Side-chain replacements in a nanobody against an S-protein homolog

The target is an S-protein homolog from Turnera subulata.

Target sequence: MTAAQVAQPEDANPNFLILAPMKVYVENGLENNSEFTIHCKSADDDLGVHVIKGGEKYEWRFRVNFLGTTLYFCGVSTKHGSGVYDLYDAPRDLTGMNGVVGWRYGPDY

Starting nanobody, numbered sequentially along the chain: EVQLVESGGGLVQPGGSLRLSCAASGFISSFSVLSWVRQAPGKGLEWVSYIIVSSGTINYADSVKGRFTISRDNSKNTLYLQMNSLRAEDTASYYCARLDFFTDDGDVWGQGTLVTVSS

Folding the sequences together gives this model.
Amino acid sequence: MTAAQVAQPEDANPNFLILAPMKVYVENGLENNSEFTIHCKSADDDLGVHVIKGGEKYEWRFRVNFLGTTLYFCGVSTKHGSGVYDLYDAPRDLTGMNGVVGWRYGPDY
Amino acid sequence: EVQLVESGGGLVQPGGSLRLSCAASGFISSFSVLSWVRQAPGKGLEWVSYIIVSSGTINYADSVKGRFTISRDNSKNTLYLQMNSLRAEDTASYYCARLDFFTDDGDVWGQGTLVTVSS
Repeated sequence: MTAAQVAQPEDANPNFLILAPMKVYVENGLENNSEFTIHCKSADDDLGVHVIKGGEKYEWRFRVNFLGTTLYFCGVSTKHGSGVYDLYDAPRDLTGMNGVVGWRYGPDY
Repeated sequence: EVQLVESGGGLVQPGGSLRLSCAASGFISSFSVLSWVRQAPGKGLEWVSYIIVSSGTINYADSVKGRFTISRDNSKNTLYLQMNSLRAEDTASYYCARLDFFTDDGDVWGQGTLVTVSS
């Protein structure tokens, strides 16, 4: 099982997005309405454990810290396996984004 | 229970090098994130570098890329941070941390080791 990044549509006004909050989401791409749990943390925040039903997504919003080093790690677990992913990394994800980073959790190929 | 103890901090001149060590006293699962985090005086926490143990993914903050190297010695259960070409802005307390997402152990942080870069 792995998380794969979802391509995002371009915003109509990308310069305005420099001032907007960031959003990350993780879609449940598992088959047969399977659930996953997700537990995301940054240096400052523990977002807690959430159960995400098939076809749904988990999302959260934040602003990147002044140093541009905001990170979120997420542990994702199902009855069949678990993984840990760096689902937000400001050096990687801040540039060229419209303020949204999307992921889809599902089977490896 | 895991405990983390940092060492290797000190006073160094700009352009110098230091190697920080973080000795772990317990099992580090494959679902752990091992990281170095720093806090400059009067500032918030800044992630410096991390390893996702299961995948071997390593990453660095832009401010330290090319100068700092994270590594592990599994036989010694120790995480390292090699810091080269040190600058005044690298002055901070450096903490080693283990994040865990699937056990009741919670996150573990060391006590920190102070690095001062000054003439």

All structures and binding outcomes here come from computation rather than measurement.

1. The first mutant combines p.Tyr50Ser and p.Asn59Ala in the nanobody's CDR2 loop. Tyr50 lies against target Leu71, Phe73 and Asp86 and hydrogen-bonds to Asp86, while Asn59 hydrogen-bonds to target Asp89. Predicted binding is about the same, and the starting design remains the current lead. Ser50 reaches only Phe73, and Ala59 just grazes Asp89. The contacts do not explain why these losses are tolerated.

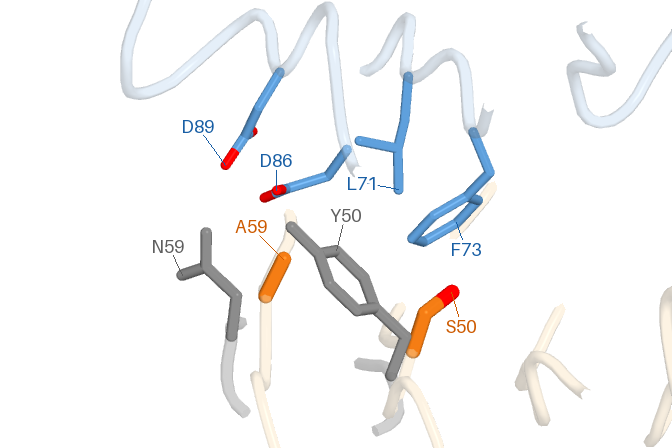
Replacements p.Tyr50Ser and p.Asn59Ala, with old side chains in gray, new ones in orange, and target Leu71, Phe73, Asp86 and Asp89 in blue. In every panel, a dashed line is a polar contact in that particular model; a bond that most other predictions lack is treated as absent in the text.

2. Replacements p.Asn59Gln and p.Asp100Glu each lengthen a side chain by one methylene. Asn59 bonds to target Asp89, and the backbone of Asp100, in CDR3, hydrogen-bonds to target Lys41. The mutant is a better predicted binder and becomes the current lead. Glu100 keeps the backbone bond, while Gln59 only brushes target Asp86 and Asp89. Binder Phe102 leaves target Ser82, meets Thr37 and Ile38, and gains a backbone hydrogen bond to His39. This shift may underlie the gain, though neither replacement can be credited alone.

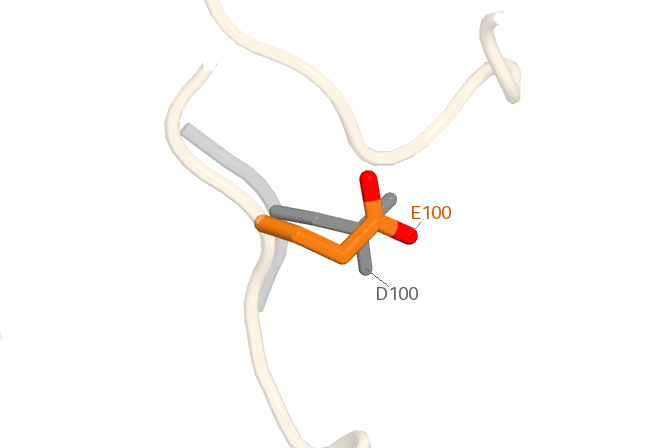
Replacement p.Asp100Glu, with no target residue near enough to be drawn.

3. In CDR1, p.Ser30His alters a residue with no steady target contact. This mutant is expected to be a stronger binder and is carried forward. His30 hydrogen-bonds to both the backbone and side chain of target Ser82, probably because it reaches farther than serine. Binder Ser54 also settles against target Gly83 and bonds to the backbone of Val84.

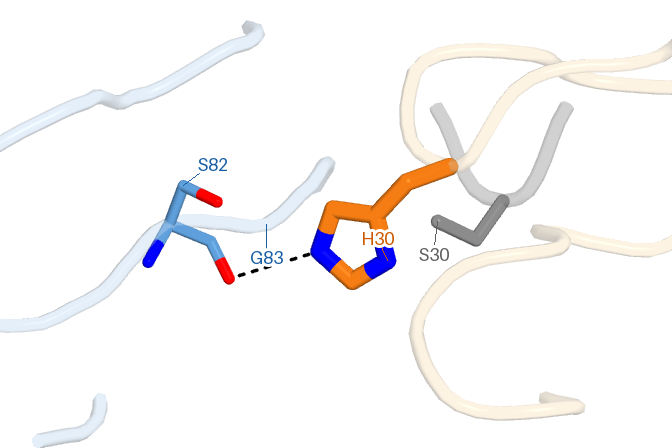
Replacement p.Ser30His beside target Ser82 and Gly83.

4. Two aromatic rings give way to leucine in p.Tyr50Leu and p.Phe101Leu. Tyr50 touches target Leu71, Phe73 and Asp86; Phe101, in CDR3, covers target His39, Lys41, Phe73, Cys74, Gly75 and Val84. The result is a poorer predicted binder. Leu50 retains only Phe73, and Leu101 loses Phe73 and Cys74. Binder Gln59 takes up a hydrogen bond to Asp86, apparently without making up for the reduced packing. Either replacement could be responsible.

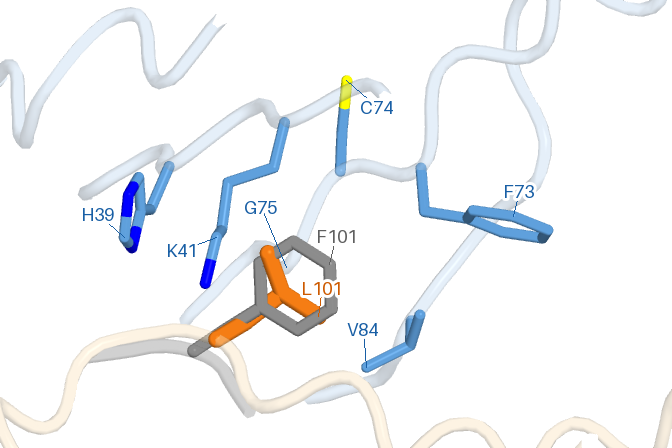
Replacement p.Phe101Leu among target His39, Lys41, Phe73, Cys74, Gly75 and Val84.

5. Replacement p.Ile52Val trims one carbon from a CDR2 residue touching target Phe73, Val84, Tyr85 and Asp86. A weaker binder is expected. Val52 keeps Phe73 and Val84 but falls short of Tyr85 and Asp86, suggesting that isoleucine's extra length fills useful space along this strand.

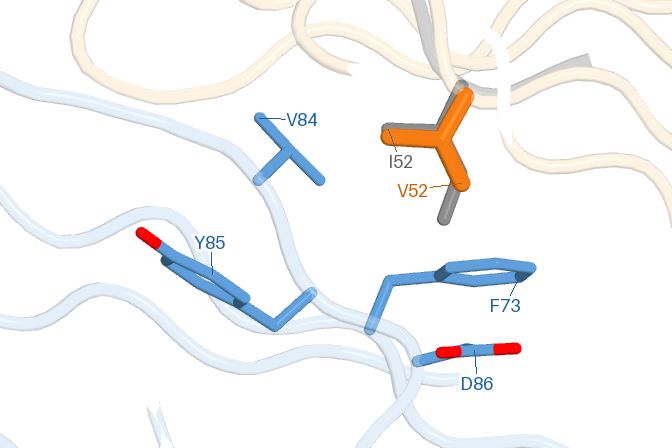
Replacement p.Ile52Val with target Phe73, Val84, Tyr85 and Asp86.

6. With p.Phe101Tyr, a hydroxyl joins the ring that lies over target Gly75 and its neighbours. The mutant is a comparable predicted binder, so the current lead keeps Phe101. Tyr101 preserves the contacts apart from Cys74 and adds no hydrogen bond to the target. The shared six-membered ring probably does the work.

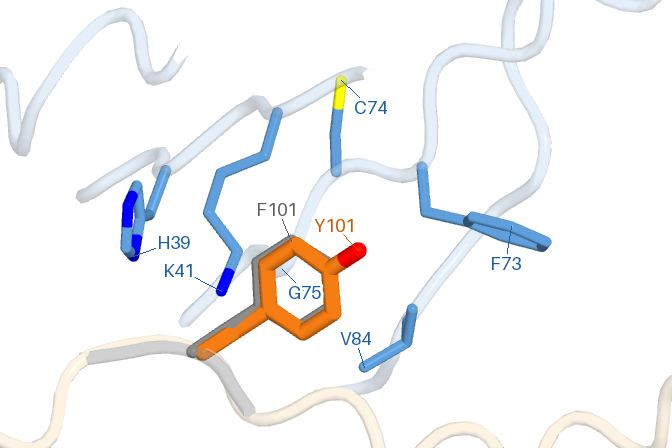
Replacement p.Phe101Tyr among target His39, Lys41, Phe73, Cys74, Gly75 and Val84.

7. This mutant pairs p.Phe31Leu in CDR1 with p.Asp104Lys in CDR3. Phe31 rests against target Ser82 and Val84, whereas Asp104 has no steady partner on the target. A better predicted binder results, and both replacements enter the current lead. Leu31 adds target Gly83, although binder His30 loses its bond to the Ser82 backbone. Leucine may fit the strand more closely. Lys104 makes no steady contact either, but an effect of the charge reversal cannot be excluded.

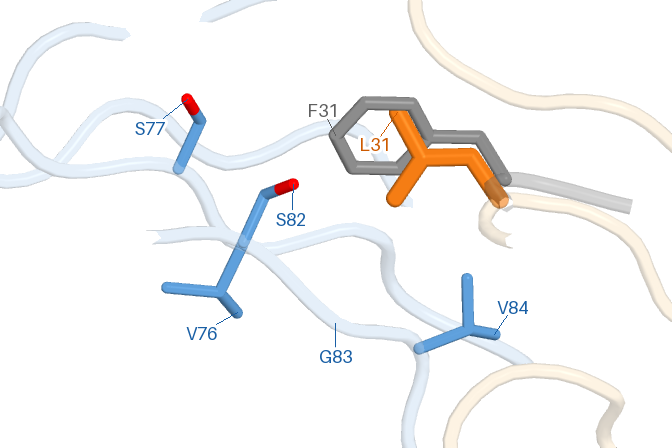
Replacement p.Phe31Leu near target Val76, Ser77, Ser82, Gly83 and Val84.

8. Replacement p.Ile52Lys puts a charge where isoleucine meets target Phe73, Val84, Tyr85 and Asp86. The mutant is expected to be a far weaker binder. Lys52 forms a salt bridge with Asp86 and bonds to the Val84 backbone, but gives up Tyr85, and binder Ser54 loses its hold on target Gly83 and Val84. The new polar pairings probably fail to repay the cost of stripping water from a charge in this largely hydrophobic site.

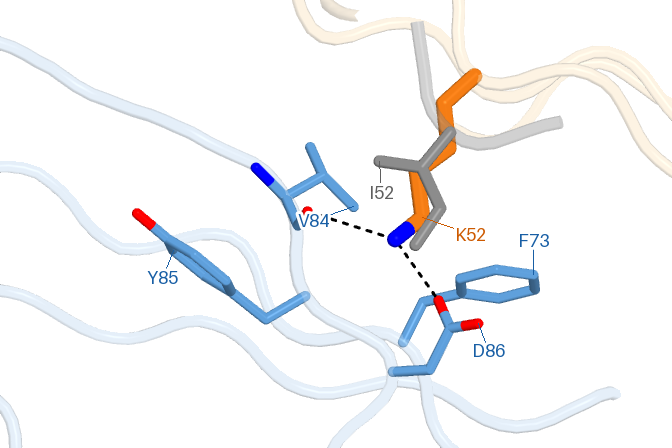
Replacement p.Ile52Lys with target Phe73, Val84, Tyr85 and Asp86.

9. Here p.Tyr50Phe removes the hydroxyl that bonds to target Asp86, and p.Leu99Ile reshapes a CDR3 residue that skims target Phe73. Together they give a poorer predicted binder. Phe50 keeps the ring's packing and Ile99 engages Phe73 more fully, but the Asp86 bond disappears, as does the one from binder His30 to target Ser82. The missing hydroxyl is a plausible cause, though it is not isolated.

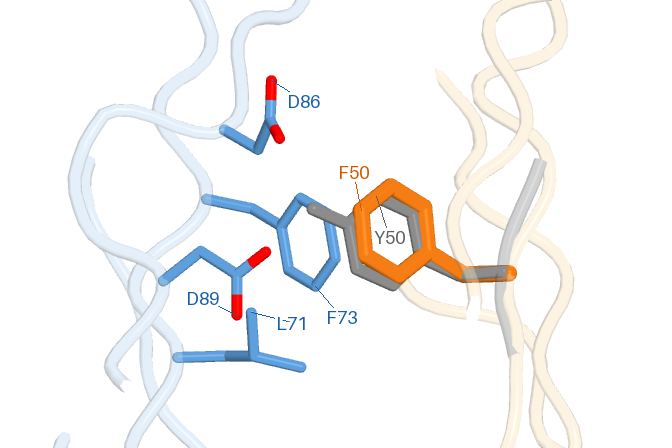
Replacement p.Tyr50Phe with target Leu71, Phe73, Asp86 and Asp89.

10. Replacement p.Phe101His changes the ring that spans target His39, Lys41, Phe73 to Gly75, and Val84. This is a far poorer predicted binder. No reliable arrangement of the complex emerges, so new contacts cannot be read. A smaller, more polar ring may be ill suited to the largely nonpolar surface that phenylalanine and tyrosine both cover.

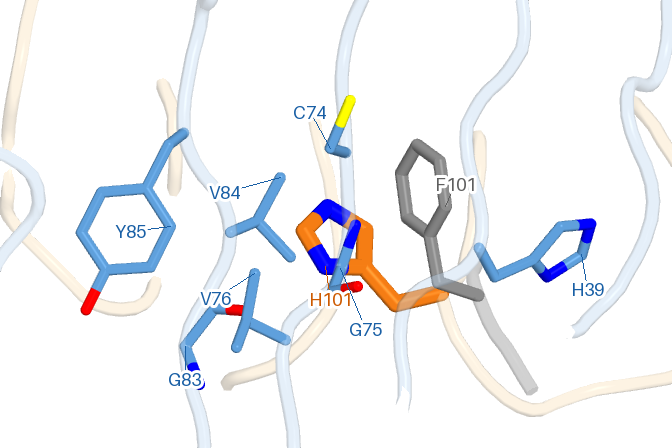
Replacement p.Phe101His laid onto the earlier design's pose, near target His39, Cys74 to Val76, and Gly83 to Tyr85.

11. The next mutant carries p.Ser54Thr in CDR2 and p.Phe102Leu in CDR3. Ser54 touches target Gly83 and bonds to the Val84 backbone; Phe102 spreads over target Thr37, Ile38, His39, Val49 and Gly75 to Ser77. It is expected to be a weaker binder than the current lead. Thr54 makes only glancing contact and loses the bond. Leu102 keeps its backbone bond to His39 but misses Ile38 and Val49. Either loss could account for the decline.

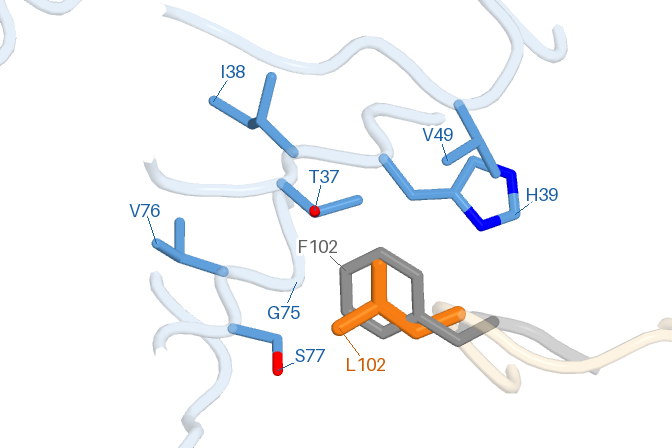
Replacement p.Phe102Leu with target Thr37 to His39, Val49, and Gly75 to Ser77.

12. In p.Leu99Pro, proline takes a position that only lightly touches target Phe73. A much weaker binder is predicted, and the nanobody cannot be placed with confidence. Proline restricts the backbone and lacks an amide hydrogen, so it may distort the loop that presents binder Phe101 and Phe102.

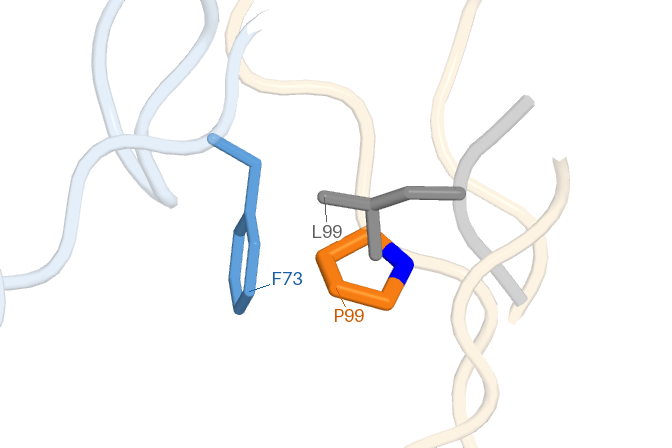
Replacement p.Leu99Pro laid onto the earlier design's pose, beside target Phe73.

13. Replacement p.Leu31Ile moves the branch point of a side chain lying along target Ser82, Gly83 and Val84. The mutant is a poorer predicted binder. Both Ile31 and binder Ser54 lose contact with Gly83. As the isomers are alike in size and hydrophobicity, branching next to the backbone probably spoils the fit.

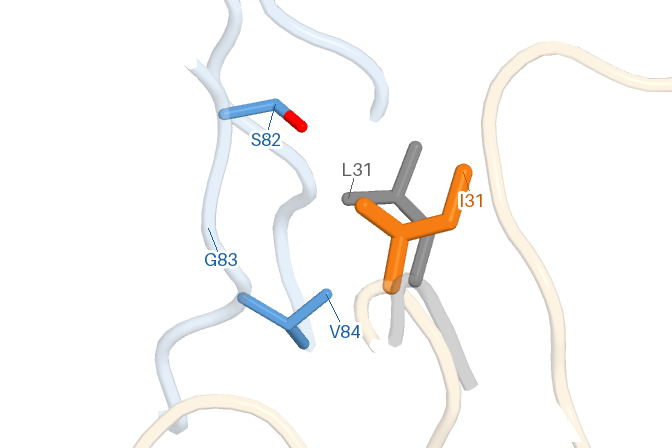
Replacement p.Leu31Ile with target Ser82, Gly83 and Val84.

14. Now made alone, p.Tyr50Ser removes the ring against target Leu71 and Phe73 and the hydroxyl that reaches Asp86. The prediction is for a weaker binder. Ser50 touches only Phe73. Binder Gln59 moves in against Phe73 and bonds to Asp86, but binder Ser54 loses target Gly83 and Val84. Since the same replacement is tolerated alongside Ala59 in mutant 1, tyrosine's value seems to depend on the surrounding design.

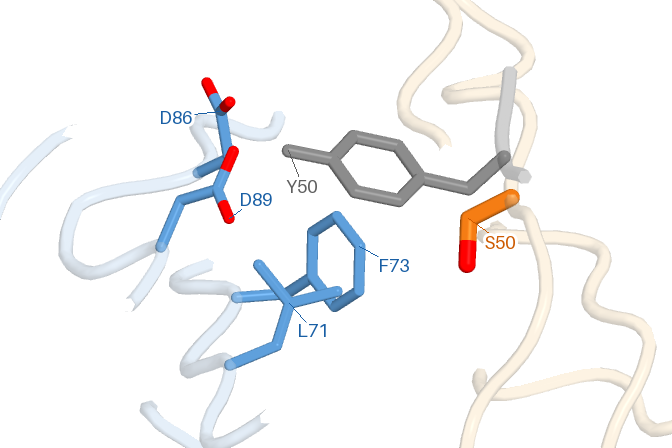
Replacement p.Tyr50Ser with target Leu71, Phe73, Asp86 and Asp89.

15. Replacements p.Leu31Tyr and p.Phe102Trp enlarge two residues. Leu31 meets target Ser82 to Val84, and Phe102 covers the strands bearing target Thr37 and Val76. The combination is a far poorer predicted binder, with no trustworthy bound geometry. Crowding at either site is possible, but there are no contacts to confirm it.

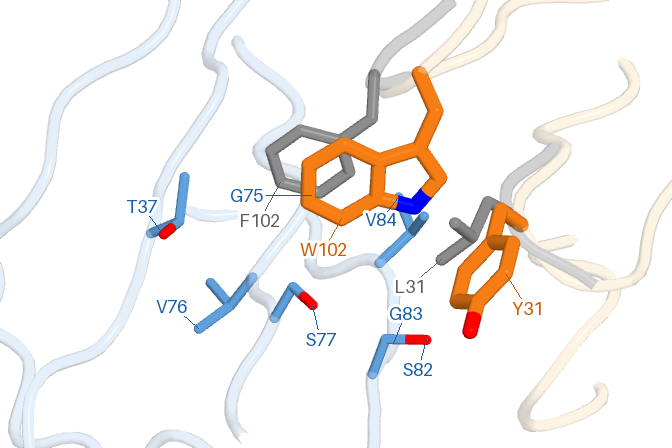
Replacements p.Leu31Tyr and p.Phe102Trp laid onto the earlier design's pose, near target Thr37, Gly75 to Ser77, and Ser82 to Val84.

16. In this mutant, p.Leu31Phe restores the starting residue beside target Ser82 to Val84, and p.Phe101Trp enlarges the ring over target Gly75. It is expected to be a weaker binder. Phe31 keeps leucine's partners, and Trp101 bonds to the backbone of target His39 while losing Cys74. Binder His30 and Ser54 both lose their hydrogen bonds to the target, suggesting that added bulk at one or both positions unsettles its neighbours.

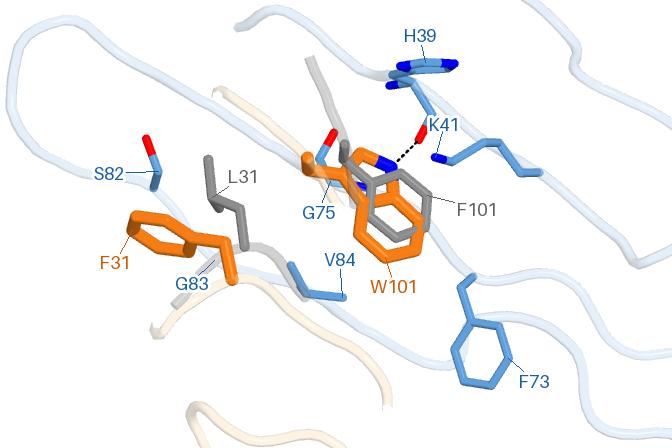
Replacements p.Leu31Phe and p.Phe101Trp with target His39, Lys41, Phe73, Gly75, and Ser82 to Val84.

17. Replacements p.Ile52Phe and p.Ser54Leu bring larger hydrophobic groups into CDR2. Ile52 contacts target Phe73 and Val84 to Asp86, and Ser54 bonds to the Val84 backbone. A far weaker binder is expected. Phe52 touches only target Gly83 and Val84, while Leu54, lacking a hydroxyl, merely grazes Ser82. Contacts from binder His30, Leu31 and Phe102 also lapse, so the bulkier loop probably seats differently and disturbs the other loops.

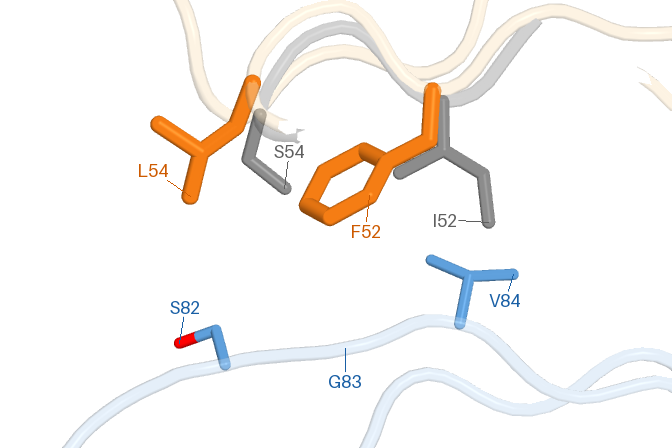
Replacements p.Ile52Phe and p.Ser54Leu near target Ser82, Gly83 and Val84, with the old binder laid onto the new pose.

18. Here p.Leu31Ile accompanies p.Tyr50Phe. Leu31 lies along target Ser82 to Val84, and Tyr50 engages target Leu71, Phe73 and Asp86. The mutant is a much poorer predicted binder. Ile31 keeps only Val84, and Phe50 gains target Ala43 but loses Asp86 altogether. Loosening both ends of the same target strand may explain why the decline exceeds that of p.Leu31Ile alone.

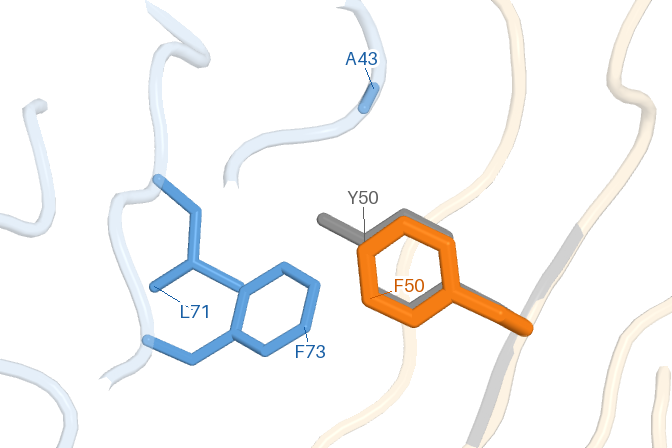
Replacement p.Tyr50Phe near target Ala43, Leu71 and Phe73, with the old binder laid onto the new pose.

The best design overall is mutant 7, which carries p.Ser30His, p.Phe31Leu, p.Asn59Gln, p.Asp100Glu and p.Asp104Lys. It is a far better predicted binder than the starting nanobody, and its interface is modelled with confidence.

Final sequence: EVQLVESGGGLVQPGGSLRLSCAASGFISHLSVLSWVRQAPGKGLEWVSYIIVSSGTIQYADSVKGRFTISRDNSKNTLYLQMNSLRAEDTASYYCARLEFFTKDGDVWGQGTLVTVSS

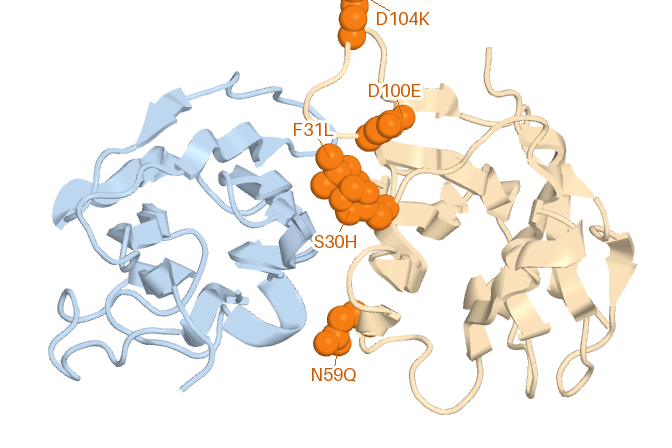
The whole final complex, with the target pale blue, the binder pale orange and side chains that differ from the start as orange spheres.

The predictions favor a binder that covers the target's strands with closely fitted nonpolar side chains. In CDR3, this means phenylalanine or tyrosine at 101 and, on evidence from paired replacements, phenylalanine at 102. Elsewhere they favor isoleucine at 52, leucine at 31 and, in the later designs, tyrosine at 50. Binder Val33 and Trp47 add packing but remain untested.

Polar contacts border this surface. Binder His30 bonds to target Ser82, Ser54 to the backbone of target Val84, and Tyr50 to target Asp86, while the Glu100 backbone and a salt bridge from Asp107 hold target Lys41.

The predictions disfavor lysine or a shorter chain at binder position 52, histidine at 101, proline at 99 and isoleucine at 31. They also disfavor the paired enlargements tried at 31 and 101, 31 and 102, and 52 and 54. A new salt bridge or hydrogen bond is no assurance of better predicted binding when neighbouring contacts are lost along the way.